# Substitutions in a minibinder against a Streptomyces acyl carrier protein

The target was the acyl carrier protein of Streptomyces misionensis.

Target sequence: MDRMTTEDLRQVLRETAGEDGIAVVSEETLDTSFTDLGYDSLAIMETATQLTRRFGSRLDEDELMERRTPRELLNAINHALAQAGS

Starting binder sequence: PSEEEIAEAERKIKEIRSRLRKIPDEGFYKKKLSIVPALVDAEGSLEGLEKVLKKVDALEKEWKKLQN

Structure prediction before any mutation:
């Protein structure tokens, strides 16, 4: 995978956060903070770790954890993938 | 893995998440973050999840000491 989509991120978050009362990550919610969407820190920690496992050492978990919105996280991931893939 | 092993692993993952969520991030954020790779890397392995449970147990004991 050379690029992560909104749907890819939604699937990873669904797997880590479970089903309880969490607003869906979508094109419409890309700029809503993870906290406002209902994701707690543990869900974001697991998501960041799963992403680094999926894409290998091209990603840095700590840098991913600094992102507050889905758009920021997707941008950071796709920037890192573009840098490694070239 | 058998269906029984998969179900047991799922129960342990849910238990680990629940116990970690109860520990406040204030003062423990980095320690909680340090446990998460082991949880992800266990990938449903009962042996790996037991190692994670031991890490969670140790962290809970540390947290309980600070509550007094």
């Amino acid at each position: 995978m050379d690029r992560m989509t909104t749907e890819d991120l939604r699937q990873v978050l669904r797997e880590t956060a479970g089903e309880d009362g969490i607003a869906v990550v979508s094109e419409e919610t890309l700029d809503t903070s993870f906290t406002d969407l209902g994701y707690d820190s543990l869900a974001i920690m697991e998501t960041a770790t799963q992403l680094t496992r999926r894409f290998g050492s091209r990603l840095d978990e700590d840098e991913l954890m600094e992102r507050r919105t889905p758009r920021e996280l997707l941008n950071a991931i796709n920037h890192a993938l573009a840098q490694a893939g070239s | 893995p058998s269906e029984e092993e998969i179900a047991e692993a799922e129960r342990k993952i849910k238990e680990i998440r629940s116990r970690l969520r109860k520990i406040p991030d204030e003062g423990f954020y980095k320690k909680k973050l340090s446990i998460v790779p082991a949880l992800v890397d266990a990938e449903g392995s009962l042996e790996g999840l037991e190692k994670v449970l031991k890490k969670v147990d140790a962290l809970e004991k540390e947290w309980k000491k600070l509550q007094n």

All structures and outcomes were computed rather than measured, with each effect judged by comparing predicted interfaces.

## 1. R21I

R21, in the binder's first helix, lay against target D40 and L42 and formed a salt bridge with D40. R21I was predicted to make the design bind the target worse. Isoleucine still touched D40, but the salt bridge and the L42 contact were gone, which suggested that arginine's charge and reach both mattered.

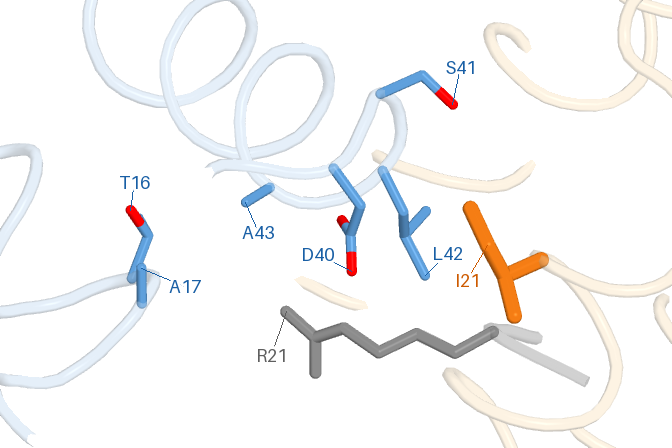
R21I near target D40 and L42, with the old side chain in gray, the new one in orange and target residues in blue. Dashes in these pictures mark polar contacts in a single prediction; the discussion ignores those that don't recur across predictions.

## 2. E43K

E43, in the loop after the binder's second helix, had no steady contact with the target. With E43K, the candidate was predicted to bind more strongly than the starting design. The lysine formed a salt bridge with target E46, while binder L33 gained a contact with target M65 and binder V40 lost one with target Q50. Replacing a negative charge with a positive one near E46 probably explained the gain. E43K was carried forward.

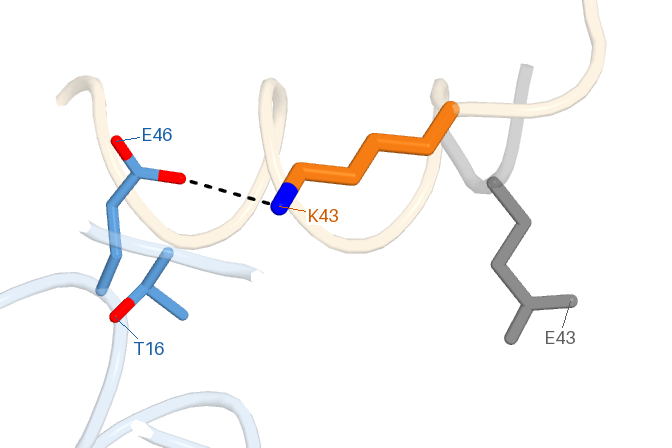
E43K with target T16 and E46.

## 3. L20F

Binder L20, in the first helix, rested on target L42. The L20F variant lost predicted affinity relative to the best design so far. Phenylalanine kept the L42 contact and also reached target M45, while binder R17 lost a hydrogen bond to the backbone of target E15. The larger ring may have nudged its neighbors out of place, although the contacts gave no clear explanation.

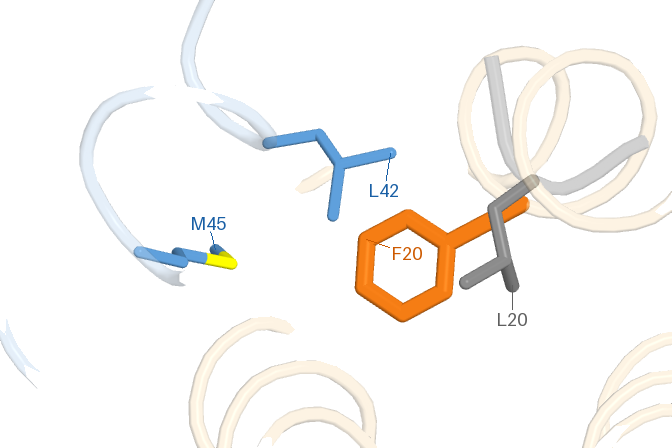
L20F with target L42 and M45.

## 4. V40A

Binder V40, in the second helix, sat against target T49. V40A yielded a looser binder in the prediction. Alanine only grazed target T49 and R53, and binder L39 came away from target E46. Binder V36 picked up a contact with T49, but that apparently did not replace the packing supplied by the valine at position 40.

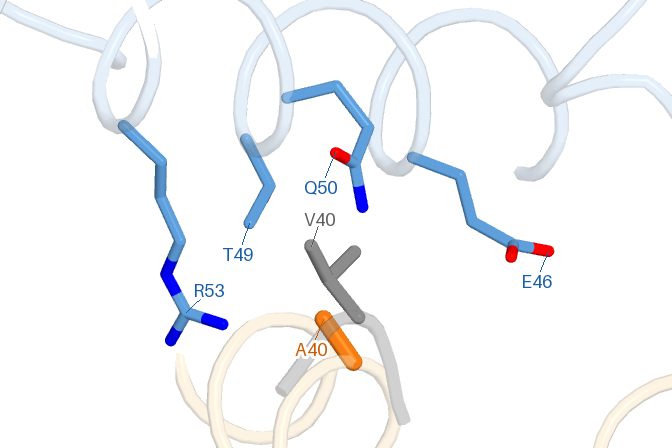
V40A with target E46, T49, Q50 and R53.

## 5. R17Y

R17, in the binder's first helix, hydrogen-bonded to the target's E15 backbone, touched its T16 and L42, and formed a salt bridge with its E46. The modelled complex bearing R17Y was likely looser than that of the best design so far. Tyrosine contacted target A17, L42 and E46 and hydrogen-bonded to E46. A neutral hydroxyl was probably a poor replacement for a positive charge on this acidic surface.

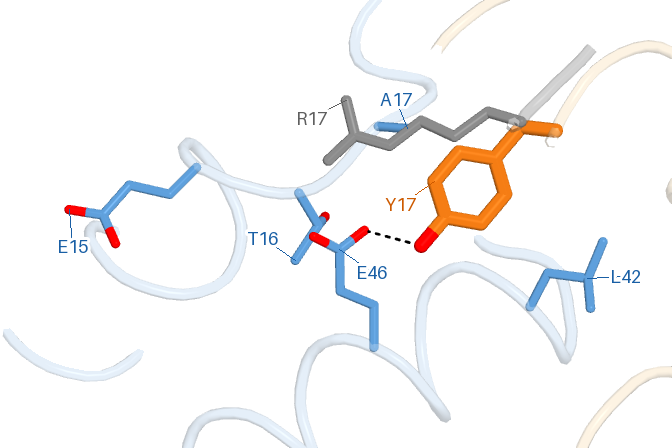
R17Y with target E15, T16, A17, L42 and E46.

## 6. Y29F

Binder Y29, in the second helix, leaned on target M45. Y29F, which removed only the hydroxyl, appeared to impair predicted binding. Phenylalanine touched target M45 and M65, and binder K30 gained a salt bridge with target D62. Meanwhile, binder R17 lost its hydrogen bond to target E15, and binder L39 its contact with target E46. These mixed changes did not explain the result.

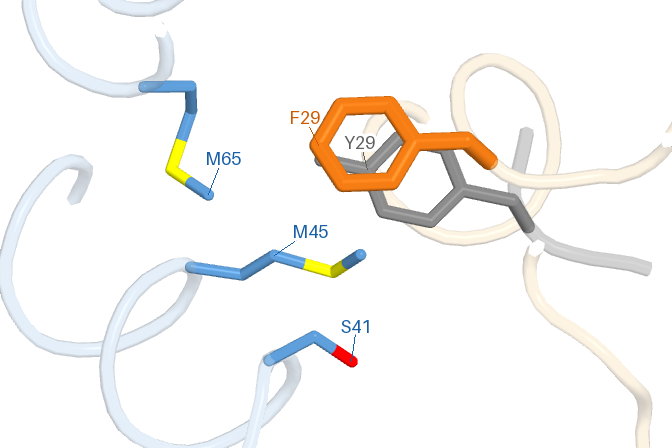
Y29F with target S41, M45 and M65.

## 7. V40G

V40G removed the second-helix side chain that rested on target T49. It was predicted to make the design bind far worse. Glycine made no steady target contact, and its flexibility may also have weakened the helix. Together with the smaller loss for alanine, this suggested that position 40 needed enough bulk to reach T49.

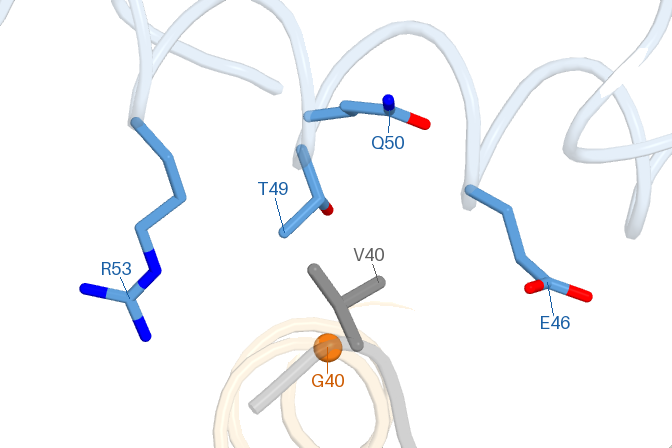
V40G with target E46, T49, Q50 and R53.

## 8. P37R

Binder P37, within the second helix, touched target T49. The P37R candidate was predicted to bind more strongly than the best design so far. Arginine formed a salt bridge with target E61, although it also came close to the positive charge of target R53, and the bridge from binder K43 to target E46 was lost. The new charge pair probably outweighed these costs, and removing a proline may have helped the helix. P37R was carried forward alongside E43K.

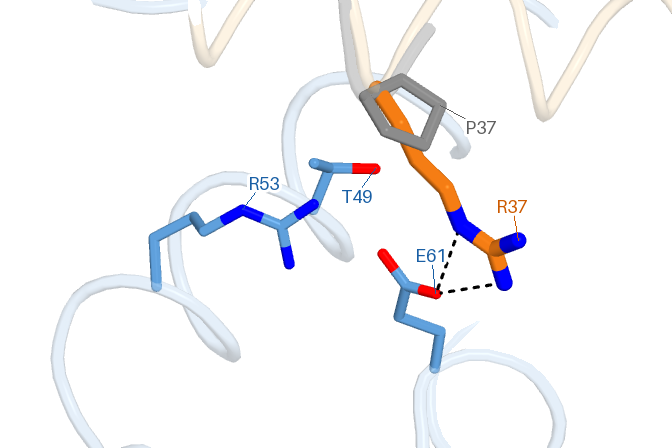
P37R with target T49, R53 and E61.

## 9. R21G and V36T

In the binder's first helix, R21 paired with target D40 and touched target L42. In the second, V36 lay against target M45 and E46. The variant combining R21G and V36T showed a large loss of predicted affinity.

The binder adopted a different pose, in which G21 had no steady contact and T36 hydrogen-bonded to target S41 while touching target L42 and M45. Losing the D40 salt bridge was a plausible cause, as with R21I, but the added polarity at position 36 could also have contributed. The two effects could not be separated.

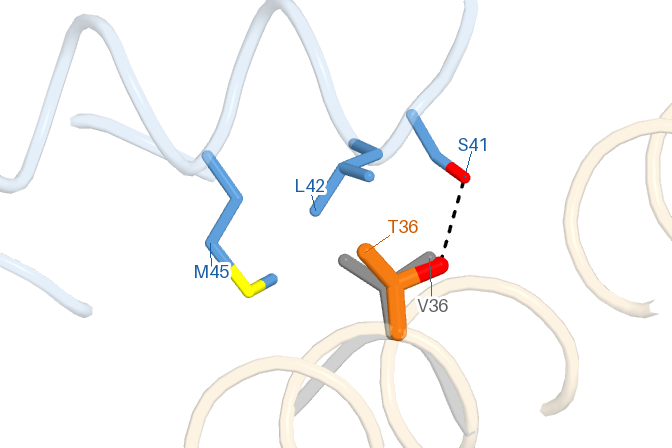
V36T with target S41, L42 and M45, with the old binder laid onto the new pose.

## 10. W63L

Binder W63, in the third helix, made no steady target contact. W63L yielded a binder predicted to be about equivalent to the best design so far. Leucine did not engage the target either, probably because the position lay outside the interface. The substitution was not kept.

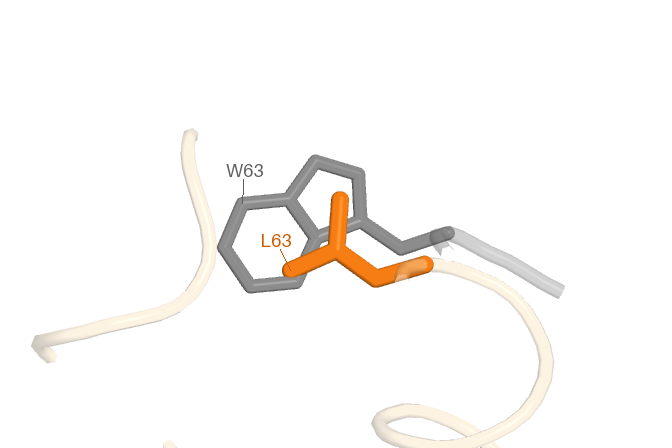
W63L, with no target residue close enough to be drawn.

## 11. R17N and R37Y

Binder R17, in the first helix, hydrogen-bonded to the target's T16 backbone, touched its L42 and paired with its E46. Binder R37, in the second, paired with target E61 near target R53. With R17N and R37Y together, the computed complex was likely looser than that of the best design so far.

Asparagine kept only the L42 contact, and tyrosine lay against target T49 and E61. The loss of both salt bridges was the likely reason, though the share of each substitution was unknown.

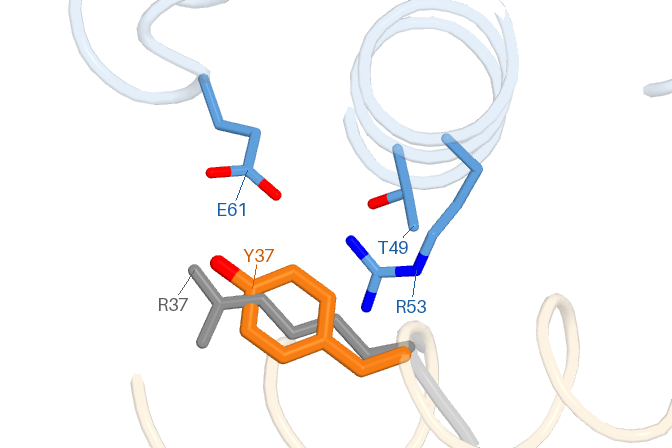
R37Y with target T49, R53 and E61.

## 12. E47K

Binder E47, in the third helix, had no lasting contact with the target. E47K appeared to have essentially no effect on predicted binding and was not kept. Unlike the lysine at position 43, this one found no partner, suggesting that the value of a charge reversal depended on its location.

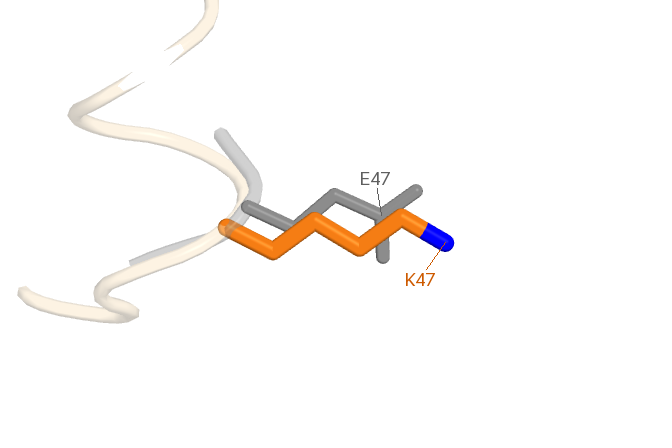
E47K, with no target residue near enough to show.

## 13. E10K and K30I

Neither E10, in the binder's first helix, nor K30, in its second, touched the target steadily. E10K and K30I together were predicted to make the design bind better, and both were carried forward.

Neither new residue made a steady contact, so direct interactions did not explain the gain. Elsewhere, binder R17 regained its hold on target E15 and T16, and binder V36 reached target L42, while binder Y29 and K32 lost contacts with target M65 and M45, respectively. Binder R37 also no longer sat close to target R53. The interface may have settled differently, but neither substitution could be credited alone.

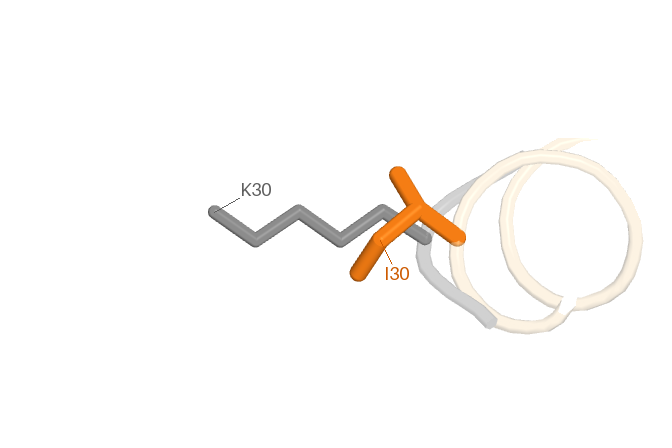
K30I, with no target residue close enough to be drawn.

## 14. L39N

Binder L39, in the second helix, only brushed target E46. L39N yielded a far looser binder in the prediction. The variant could not be placed reliably on the target, so its contacts were unknown. Leucine may have supported the binder's own fold, a role poorly suited to asparagine, which is polar and less favorable in helices.

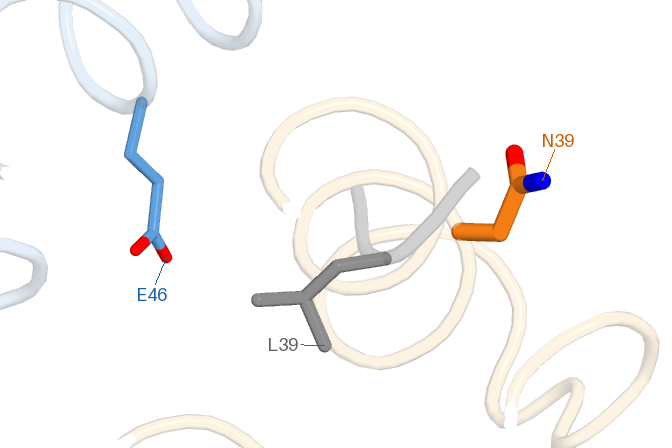
L39N near target E46, with the variant laid onto the earlier design's pose.

## 15. A9R and E47K

Binder A9, in the first helix, and E47, in the third, both lacked steady target contacts. The modelled complex bearing A9R and E47K was likely about as tight as that of the best design so far. Neither new side chain engaged the target, so extra positive charge alone seemed insufficient. Neither was kept.

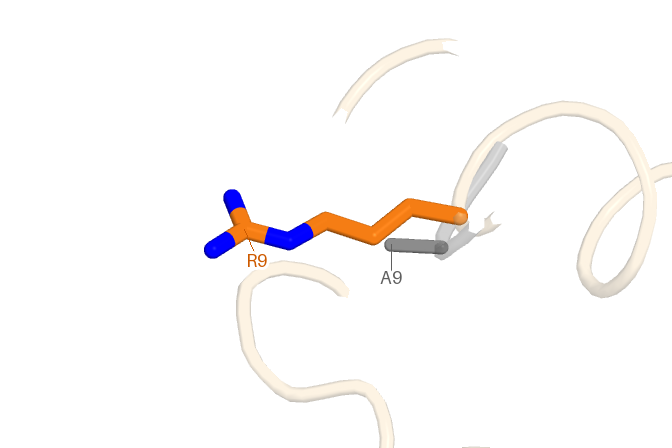
A9R, with no target residue near enough to show.

## 16. E47K

E47K was tried alone on the binder now carrying E10K and K30I, where third-helix E47 still had no steady target contact. It appeared to leave predicted binding about the same and was not kept. The lysine again seemed too distant to pair with the target.

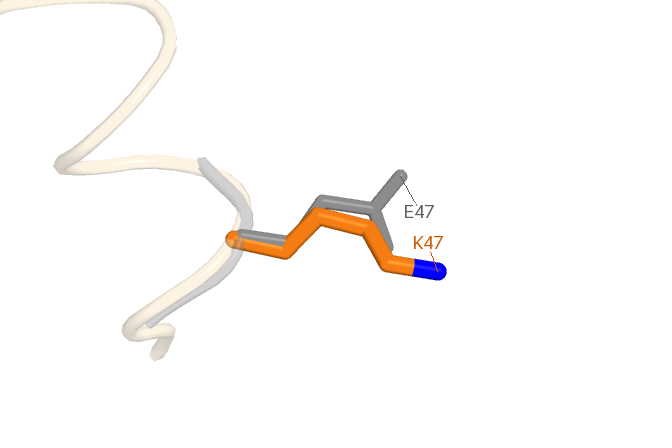
E47K, with no target residue close enough to be drawn.

## The best design and what the predictions favored

The best design overall was candidate 13, carrying E10K, K30I, P37R and E43K. It was predicted to bind far better than the starting design, and its interface was modelled with confidence.

Final binder sequence: PSEEEIAEAKRKIKEIRSRLRKIPDEGFYIKKLSIVRALVDAKGSLEGLEKVLKKVDALEKEWKKLQN

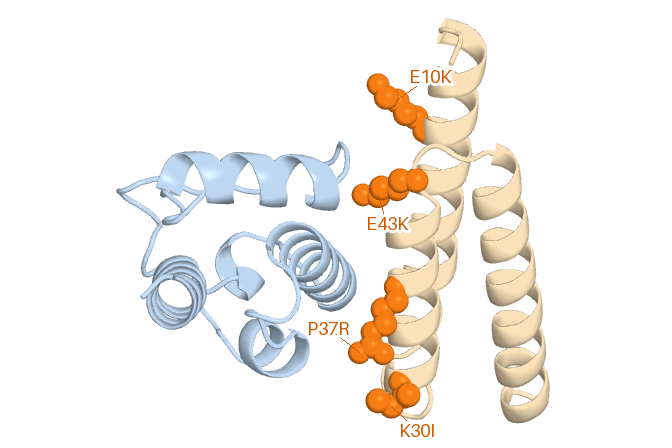
The whole final complex, with the target in pale blue, the binder in pale orange and the side chains that differ from the start as orange spheres.

The predictions favored a hydrophobic center of moderately sized side chains and one aromatic ring. Binder L20 and V36 covered target L42, binder Y29, L33 and V36 gathered around target M45, binder L33 reached target M65, and binder V40 met target T49.

Around that center, they favored long, positive side chains within reach of the target's acidic residues: binder R17 and K43 for target E46, binder R21 for target D40, and binder R37 for target E61. Two binder aspartates, neither of them varied, completed the rim, with D41 pairing with target R53 and D25 hydrogen-bonding to target S41.

The predictions disfavored every candidate that replaced an interface arginine with a neutral residue. They also went against shrinking binder V40, putting phenylalanine at positions 20 or 29, and replacing L39 with asparagine, despite that leucine's minimal contact with the target. Positive charge added at binder positions 9 and 47, away from any partner, brought no predicted benefit.